The target was small ribosomal subunit protein uS15 from Syntrophobacter fumaroxidans.

Target sequence: MVMTPEKKKEIIEGFKVHSADTGSPEVQIALLSERISYLTEHFKMHKKDHHSRRGLLKLVGQRRQLLNYLKKKNAERYNNVIERLGLRR

Starting minibinder sequence: QSFEEALHYALYVAEWVAESGIETDEEVEELVREESEKTGRKPRKEAIELFKKFLKHLLEFDEGKISQEELEKLAEEIFEDLEEVIKEEFYQ

Predicted structure:
């Protein structure tokens, strides 16, 4: 993971559910989304790095579990995260 | 234009397929159509079928029918097949 501490803090602050919240599903989903985006751009920069593909798939699975959890728990929060990250639905 | 750009596009589409809100083959086709309008890239039918197969495995994962490790193995096979489909475009 190459996300800087400054970028991580920015994402946490932008997706907090409450001012003290650093581990909510929304924060975790947003952090995973940034890491997934980084790995996707990494493929663009290092076009034959198949090793990164396995790491991307792990992050995708993790984010999917959190999104499914949030959708079942609170549809309004789920819809908010989807809209803010530009995800479908 | 290039093989690498087409592969990057395929990974980008796979990221969007992995959203919990996509549940049907028709939604995969809609996603591909929308992204093709934005990027000017239109994937072959074979690639689209691989995206649908990926969705099937994602849904199985959601239902607990396969583990994270099993999802990774099945997805690697899909990405290998996708790479071959894209290579055929550039070697034909």
């Amino acid at each position: 993971m190459v996300m800087t501490p400054e970028k991580k803090k920015e994402i946490i602050e932008g997706f907090k559910v409450h001012s003290a919240d650093t581990g909510s599903p929304e924060v975790q989903i947003a952090l995973l989304s940034e890491r997934i985006s980084y790995l996707t751009e990494h493929f663009k920069m290092h076009k034959k790095d198949h090793h990164s593909r396995r790491g991307l798939l792990k992050l995708v699975g993790q984010r999917r579990q959190l999104l499914n959890y949030l959708k079942k728990k609170n549809a309004e929060r789920y819809n908010n995260v989807i809209e803010r990250l530009g995800l479908r639905r | 234009q290039s093989f690498e750009e087409a592969l990057h596009y395929a990974l980008y589409v796979a990221e969007w397929v992995a959203e919990s809100g996509i549940e049907t083959d028709e939604e995969v086709e809609e996603l591909v159509r929308e992204e093709s309008e934005k990027t000017g890239r239109k994937p072959r039918k074979e690639a689209i079928e691989l995206f649908k197969k990926f969705l099937k495995h994602l849904l199985e994962f959601d239902e607990g029918k396969i583990s994270q490790e099993e999802l990774e193995k099945l997805a690697e096979e899909i990405f290998e097949d996708l790479e071959e489909v894209i290579k055929e475009e550039f070697y034909q």

All structures and binding effects described here were predicted by computation, not measured in a laboratory.

## Step 1: Glu23Trp/Gln68Glu

In the starting binder, loop residue Glu23 formed a salt bridge with target Lys71, and Gln68 on helix 4 hydrogen-bonded to the backbone of target Leu57. After Glu23Trp/Gln68Glu, the binder showed a large loss in predicted affinity relative to the start.

No reliable binding pose emerged. Tryptophan cannot form a salt bridge and glutamate lacks glutamine's hydrogen-bond donor, so either mutation could have been responsible.

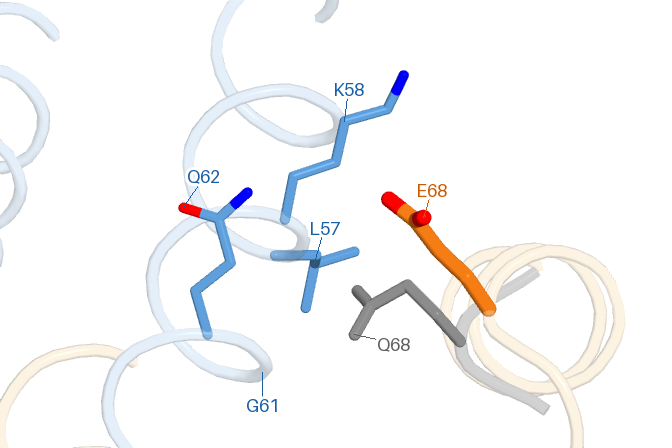
Gln68Glu overlaid on the earlier design's pose, with the old side chain in gray, the new one in orange and target Leu57, Lys58, Gly61 and Gln62 in blue. The close-ups each come from a single predicted structure, whose polar contacts are dashed; the text counts only contacts that most of the models share.

## Step 2: Leu58Ala

Leu58, on binder helix 3, rested against target Arg64. Predicted binding strength for the Leu58Ala variant was lower than for the start.

The variant could not be placed with confidence. Alanine was probably too short to cover the hydrocarbon stretch of the arginine side chain.

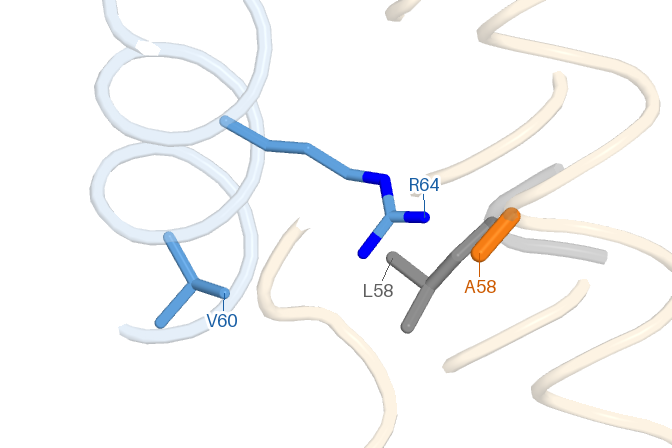
Leu58Ala beside target Val60 and Arg64.

## Step 3: Asp62Ser

One turn along the same helix, Asp62 packed against target Arg64, formed a salt bridge with it and hydrogen-bonded to target Asn68. In the model, Asp62Ser seemed to hurt binding.

The pose was uncertain, but a small, neutral serine presumably could not replace the charge pairing.

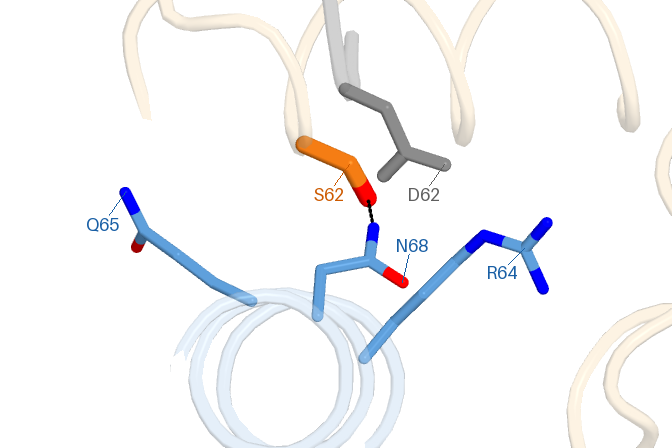
Asp62Ser beside target Arg64, Gln65 and Asn68.

## Step 4: Glu83Val

Glu83, on binder helix 4, only grazed target Arg53. After Glu83Val, predicted affinity was about equal to that of the start, which remained the best design so far.

Valine found no lasting partner. Binder Glu19 gained a salt bridge with target Arg63, and target Leu57 traded contact with binder Phe79 for binder Glu72. Position 83 appeared too peripheral to matter much.

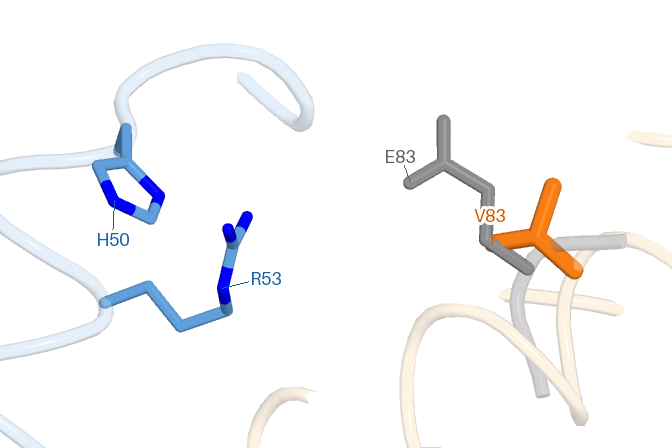
Glu83Val with target His50 and Arg53.

## Step 5: Leu58Lys/Glu76Ile

Binder Leu58 lay against target Arg64, while Glu76 on helix 4 formed a salt bridge with target Arg54. Computed binding strength for Leu58Lys/Glu76Ile was far lower than for the start.

There was no dependable pose. Placing a positive charge beside one arginine and removing another's acidic partner could both have contributed.

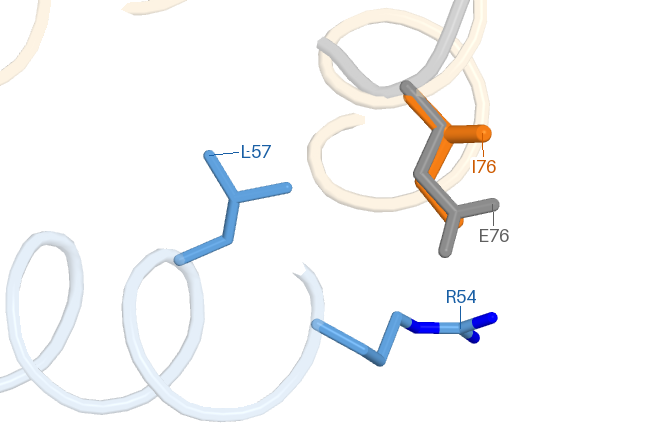
Glu76Ile overlaid on the earlier design's pose, with target Arg54 and Leu57.

## Step 6: Leu31Trp

Leu31, on binder helix 2, had no consistent contact with the target. Leu31Trp seemed binding-neutral in the prediction and was not kept.

Tryptophan likewise failed to engage the target, suggesting that this position lay outside the interface. The salt bridge from binder Glu23 to target Lys71 disappeared at no evident cost.

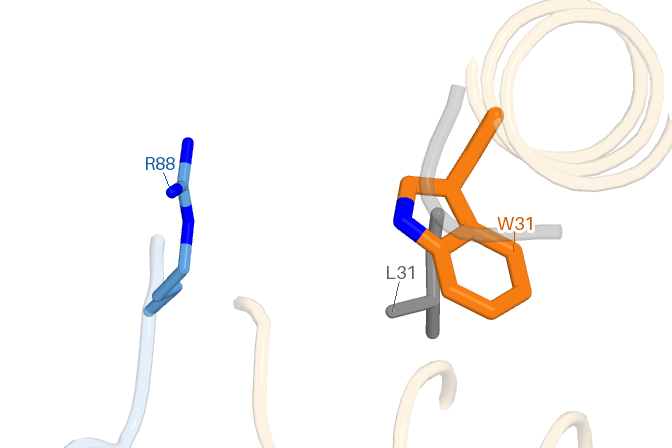
Leu31Trp with target Arg88.

## Step 7: Ile22Asn/Glu76Tyr

Binder loop residue Ile22 brushed target Arg64 and Arg89, and Glu76 paired with target Arg54. After Ile22Asn/Glu76Tyr, the binder lost predicted affinity relative to the start.

Its placement was unresolved. Removing the acid at position 76 was again a plausible cause, although the loop mutation could not be excluded.

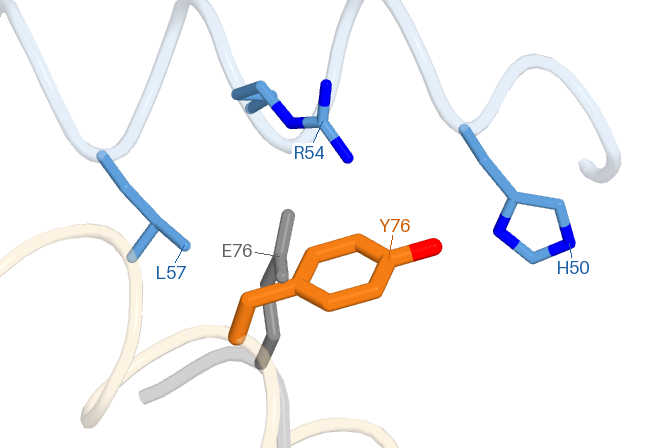
Glu76Tyr with target His50, Arg54 and Leu57.

## Step 8: Glu19Val

Glu19, on binder helix 1, touched target Leu87 and Arg88, hydrogen-bonded to the latter's backbone and used its own backbone to bond with target Arg64. Predicted binding strength for Glu19Val was far higher than for the start, making this the best design so far.

Val19 packed against target Ile36, and its backbone bonded to target Arg63. Binder Glu15 gained contacts with target Phe43 and Leu56, and binder Glu72 formed a salt bridge with target Lys58. A compact nonpolar residue probably let helix 1 settle onto the target's hydrophobic patch.

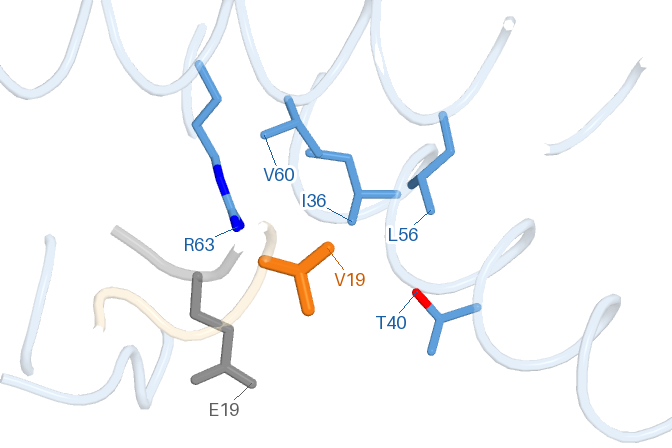
Glu19Val with the old binder overlaid on the new pose, beside target Ile36, Thr40, Leu56, Val60 and Arg63.

## Step 9: Phe54Val/Leu58Gly

On binder helix 3, Phe54 lightly touched target Leu57, and Leu58 supported target Arg64. Modelled on the Val19 design, Phe54Val/Leu58Gly seemed to hurt binding severely.

No trustworthy pose resulted. Both mutations removed nonpolar bulk, and glycine tends to destabilize helices, so the fold may have suffered along with the interface.

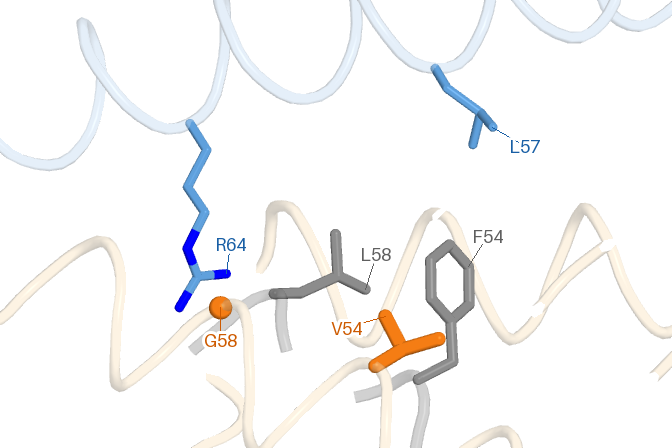
Phe54Val/Leu58Gly beside target Leu57 and Arg64.

## Step 10: Ile22Tyr/Glu76Asp

Binder Ile22 now skimmed target Arg64 and Arg88, while Glu76 still paired with target Arg54. After Ile22Tyr/Glu76Asp, computed affinity fell below that of the best design so far.

Tyr22 made no persistent target contact, and Asp76 kept the salt bridge. These contacts did not clearly explain the loss.

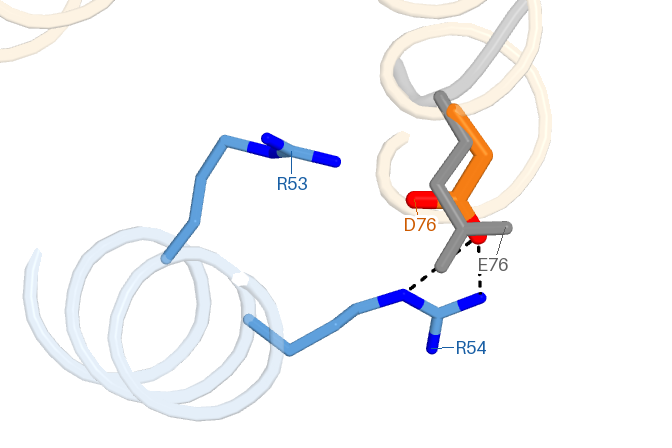
Glu76Asp beside target Arg53 and Arg54.

## Step 11: Phe79Leu

Phe79, on binder helix 4, leaned against target Arg53. Predicted binding for Phe79Leu was weaker than for the best design so far.

Leucine still reached that arginine, but the binder shifted. Its Glu15 lost contact with target Phe43 and a salt bridge to target Arg53, and its Val19 left target Ile36. The flat aromatic ring may have helped hold an orientation that suited helix 1.

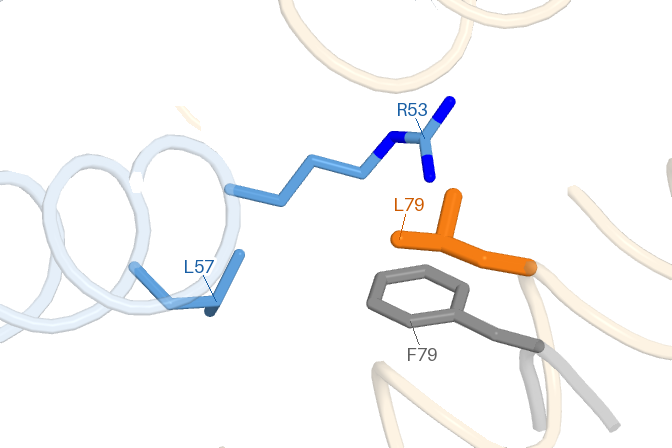
Phe79Leu beside target Arg53 and Leu57.

## Step 12: Leu11Ala/Trp16Leu

On binder helix 1, Leu11 made marginal contact with target Arg53, and Trp16 pressed against target Thr40. Leu11Ala/Trp16Leu was predicted to help binding, and both mutations were carried forward with Val19.

Ala11 and Leu16 only grazed those same partners. Binder His8 gained a hydrogen bond to the backbone of target Lys44 and binder Glu27 met target Arg89, while binder Ala75 left target Leu57. Smaller side chains may have seated the helix better, though neither mutation was tested alone.

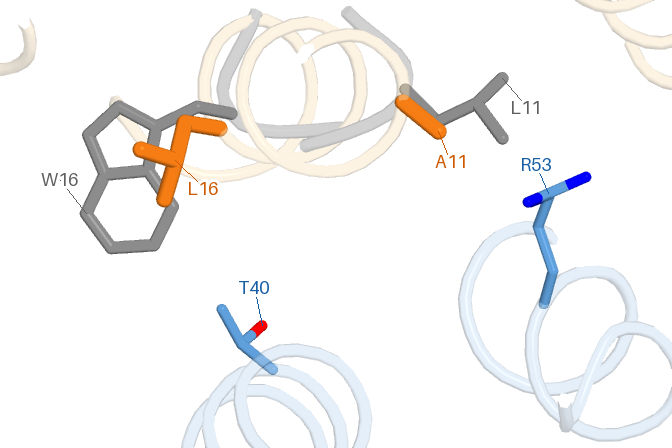
Leu11Ala/Trp16Leu beside target Thr40 and Arg53.

## Step 13: His8Asp/Asp62Glu

His8, on binder helix 1, hydrogen-bonded to the target backbone at Phe43 and Lys44 and touched target Phe43 and Lys47. Binder Asp62 engaged target Arg64 and Asn68. After His8Asp/Asp62Glu, predicted affinity dropped far below that of the best design so far.

Asp8 scarcely reached target Lys47, whereas Glu62 kept the salt bridge. The binder shifted, gaining contacts with target Leu57, Lys58 and Gln65 but losing others with target Phe43 and Arg89. The lost histidine bonds offered a likely explanation, but the longer acid at position 62 could also have contributed.

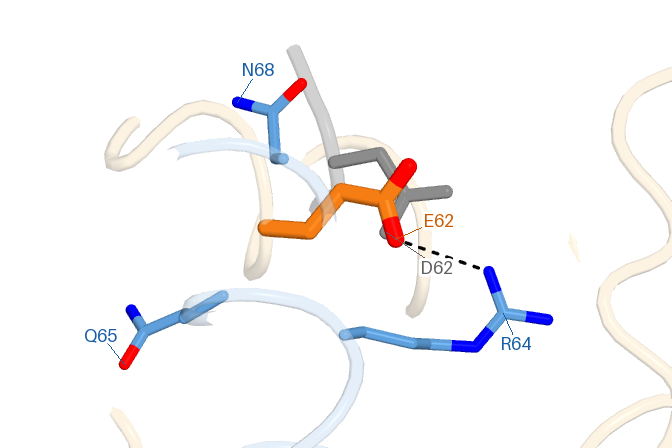
Asp62Glu beside target Arg64, Gln65 and Asn68.

## Step 14: Glu72Leu

Glu72, on binder helix 4, lay against target Leu57 and Lys58, forming a salt bridge with the lysine. Computed binding strength for Glu72Leu was about level with the best design so far, and glutamate stayed.

Leucine touched target Arg54, Leu57 and Lys58. Among other adjustments, binder Glu69 gained a salt bridge to target Arg54, and binder Gln68 lost its bond to the target backbone. Gains and losses apparently cancelled.

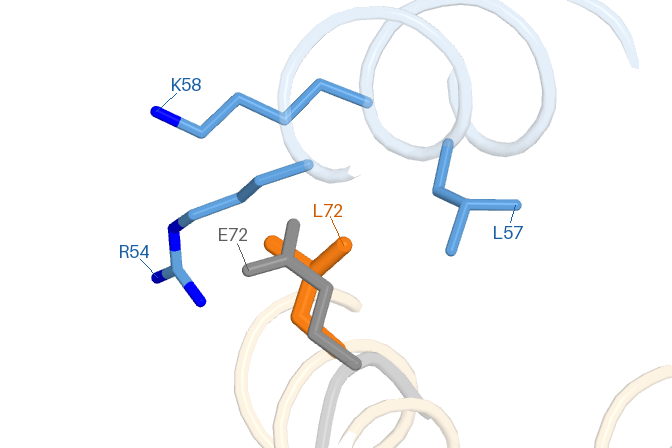
Glu72Leu beside target Arg54, Leu57 and Lys58.

## Step 15: Glu15Ile

Glu15, on binder helix 1, sat against target Phe43 and Leu56. In the model, Glu15Ile seemed to help binding, and it joined the best design so far.

Isoleucine kept both contacts and also packed against target Arg53. Binder Glu76 switched its salt bridge from target Arg54 to Arg53, and binder Glu72 left target Leu57. Isoleucine probably covered the nonpolar patch without the cost of stripping water from a charged group.

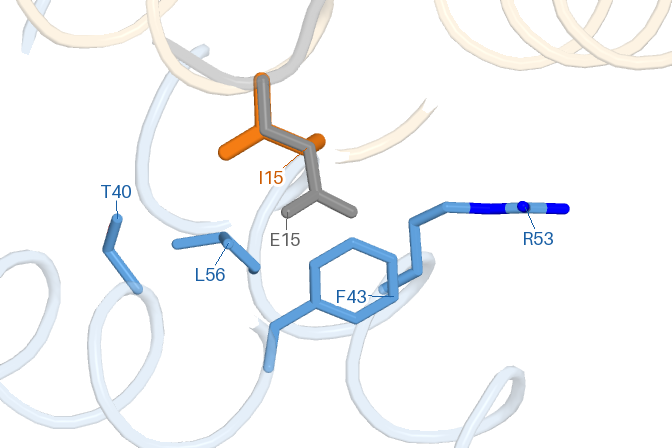
Glu15Ile beside target Thr40, Phe43, Arg53 and Leu56.

## Step 16: Phe61Asn/Asp62Leu

On binder helix 3, Phe61 covered target Gly61, Arg64 and Gln65, while Asp62 bonded with target Arg64 and Asn68. After Phe61Asn/Asp62Leu, the binder showed a large loss in predicted affinity.

No convincing pose remained. Asparagine probably could not fill the space over the target's glycine as the ring had, and leucine could not form a salt bridge. Their separate costs were unknown.

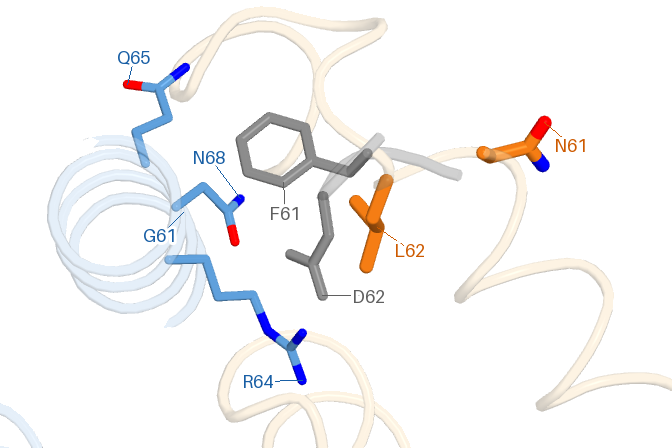
Phe61Asn/Asp62Leu overlaid on the earlier design's pose, with target Gly61, Arg64, Gln65 and Asn68.

## Step 17: His8Tyr

Binder His8 now hydrogen-bonded to the target backbone at Phe43, Lys44 and Lys47. Predicted binding strength for His8Tyr was lower than for the best design so far.

Tyrosine touched the same residues but made none of those bonds. Together with step 13, this suggested that histidine's ring nitrogens suited the backbone exposed where the target helix ended.

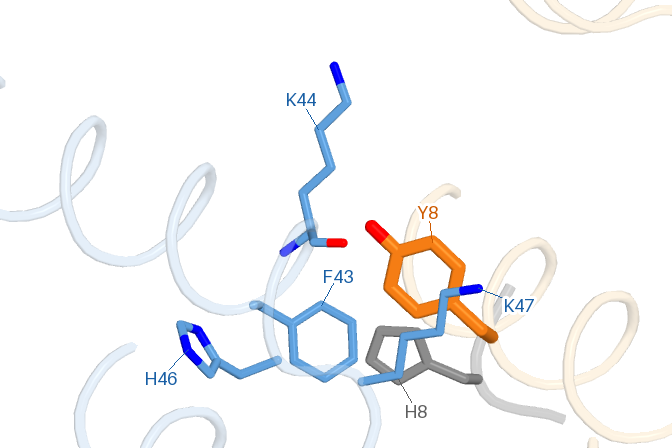
His8Tyr beside target Phe43, Lys44, His46 and Lys47.

## Step 18: Tyr12Val

Tyr12, on binder helix 1, rested on target Phe43 and Lys44. Tyr12Val was predicted to be roughly binding-neutral and was not kept.

Valine preserved both contacts, so the large ring appeared dispensable.

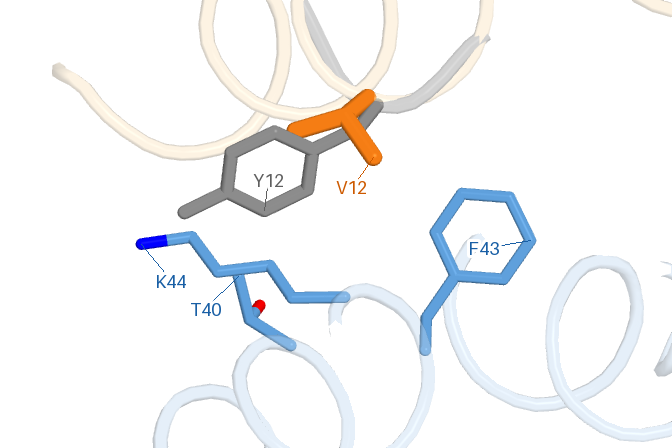
Tyr12Val beside target Thr40, Phe43 and Lys44.

## The final design and the target's preferences

The best design overall carried Leu11Ala/Glu15Ile/Trp16Leu/Glu19Val. It had a confidently modelled interface and ranked far above the start in predicted binding.

Final sequence: QSFEEALHYAAYVAILVAVSGIETDEEVEELVREESEKTGRKPRKEAIELFKKFLKHLLEFDEGKISQEELEKLAEEIFEDLEEVIKEEFYQ

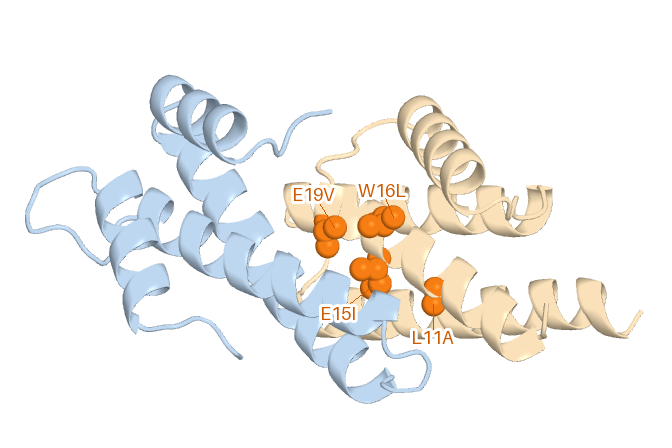
The final complex, with the target in pale blue, the binder in pale orange and side chains differing from the start as orange spheres.

On binder helix 1, the predictions favored compact nonpolar residues: Val19 against target Ile36, and Ile15 against target Phe43 and Leu56. They also favored His8 for bonding to the target backbone, and the smaller Ala11 and Leu16 as a pair. On helix 3, they preferred bulky nonpolar Leu58 and Phe61 with acidic Asp62 around target Arg64. On helix 4, aromatic Phe79 and acidic Glu76 met target Arg53, although binder positions 61 and 76 were never tested alone.

Binder positions 12, 31, 72 and 83 tolerated the mutations tried without benefit. The predictions argued against acids at binder positions 15 and 19, shrinking Leu58, removing the charge of Asp62, and giving up the hydrogen bonds of His8 or the ring of Phe79. Despite this target's many positive charges, they favored a binder that covered its hydrophobic patch with nonpolar side chains and placed acids where they could pair directly with its arginines.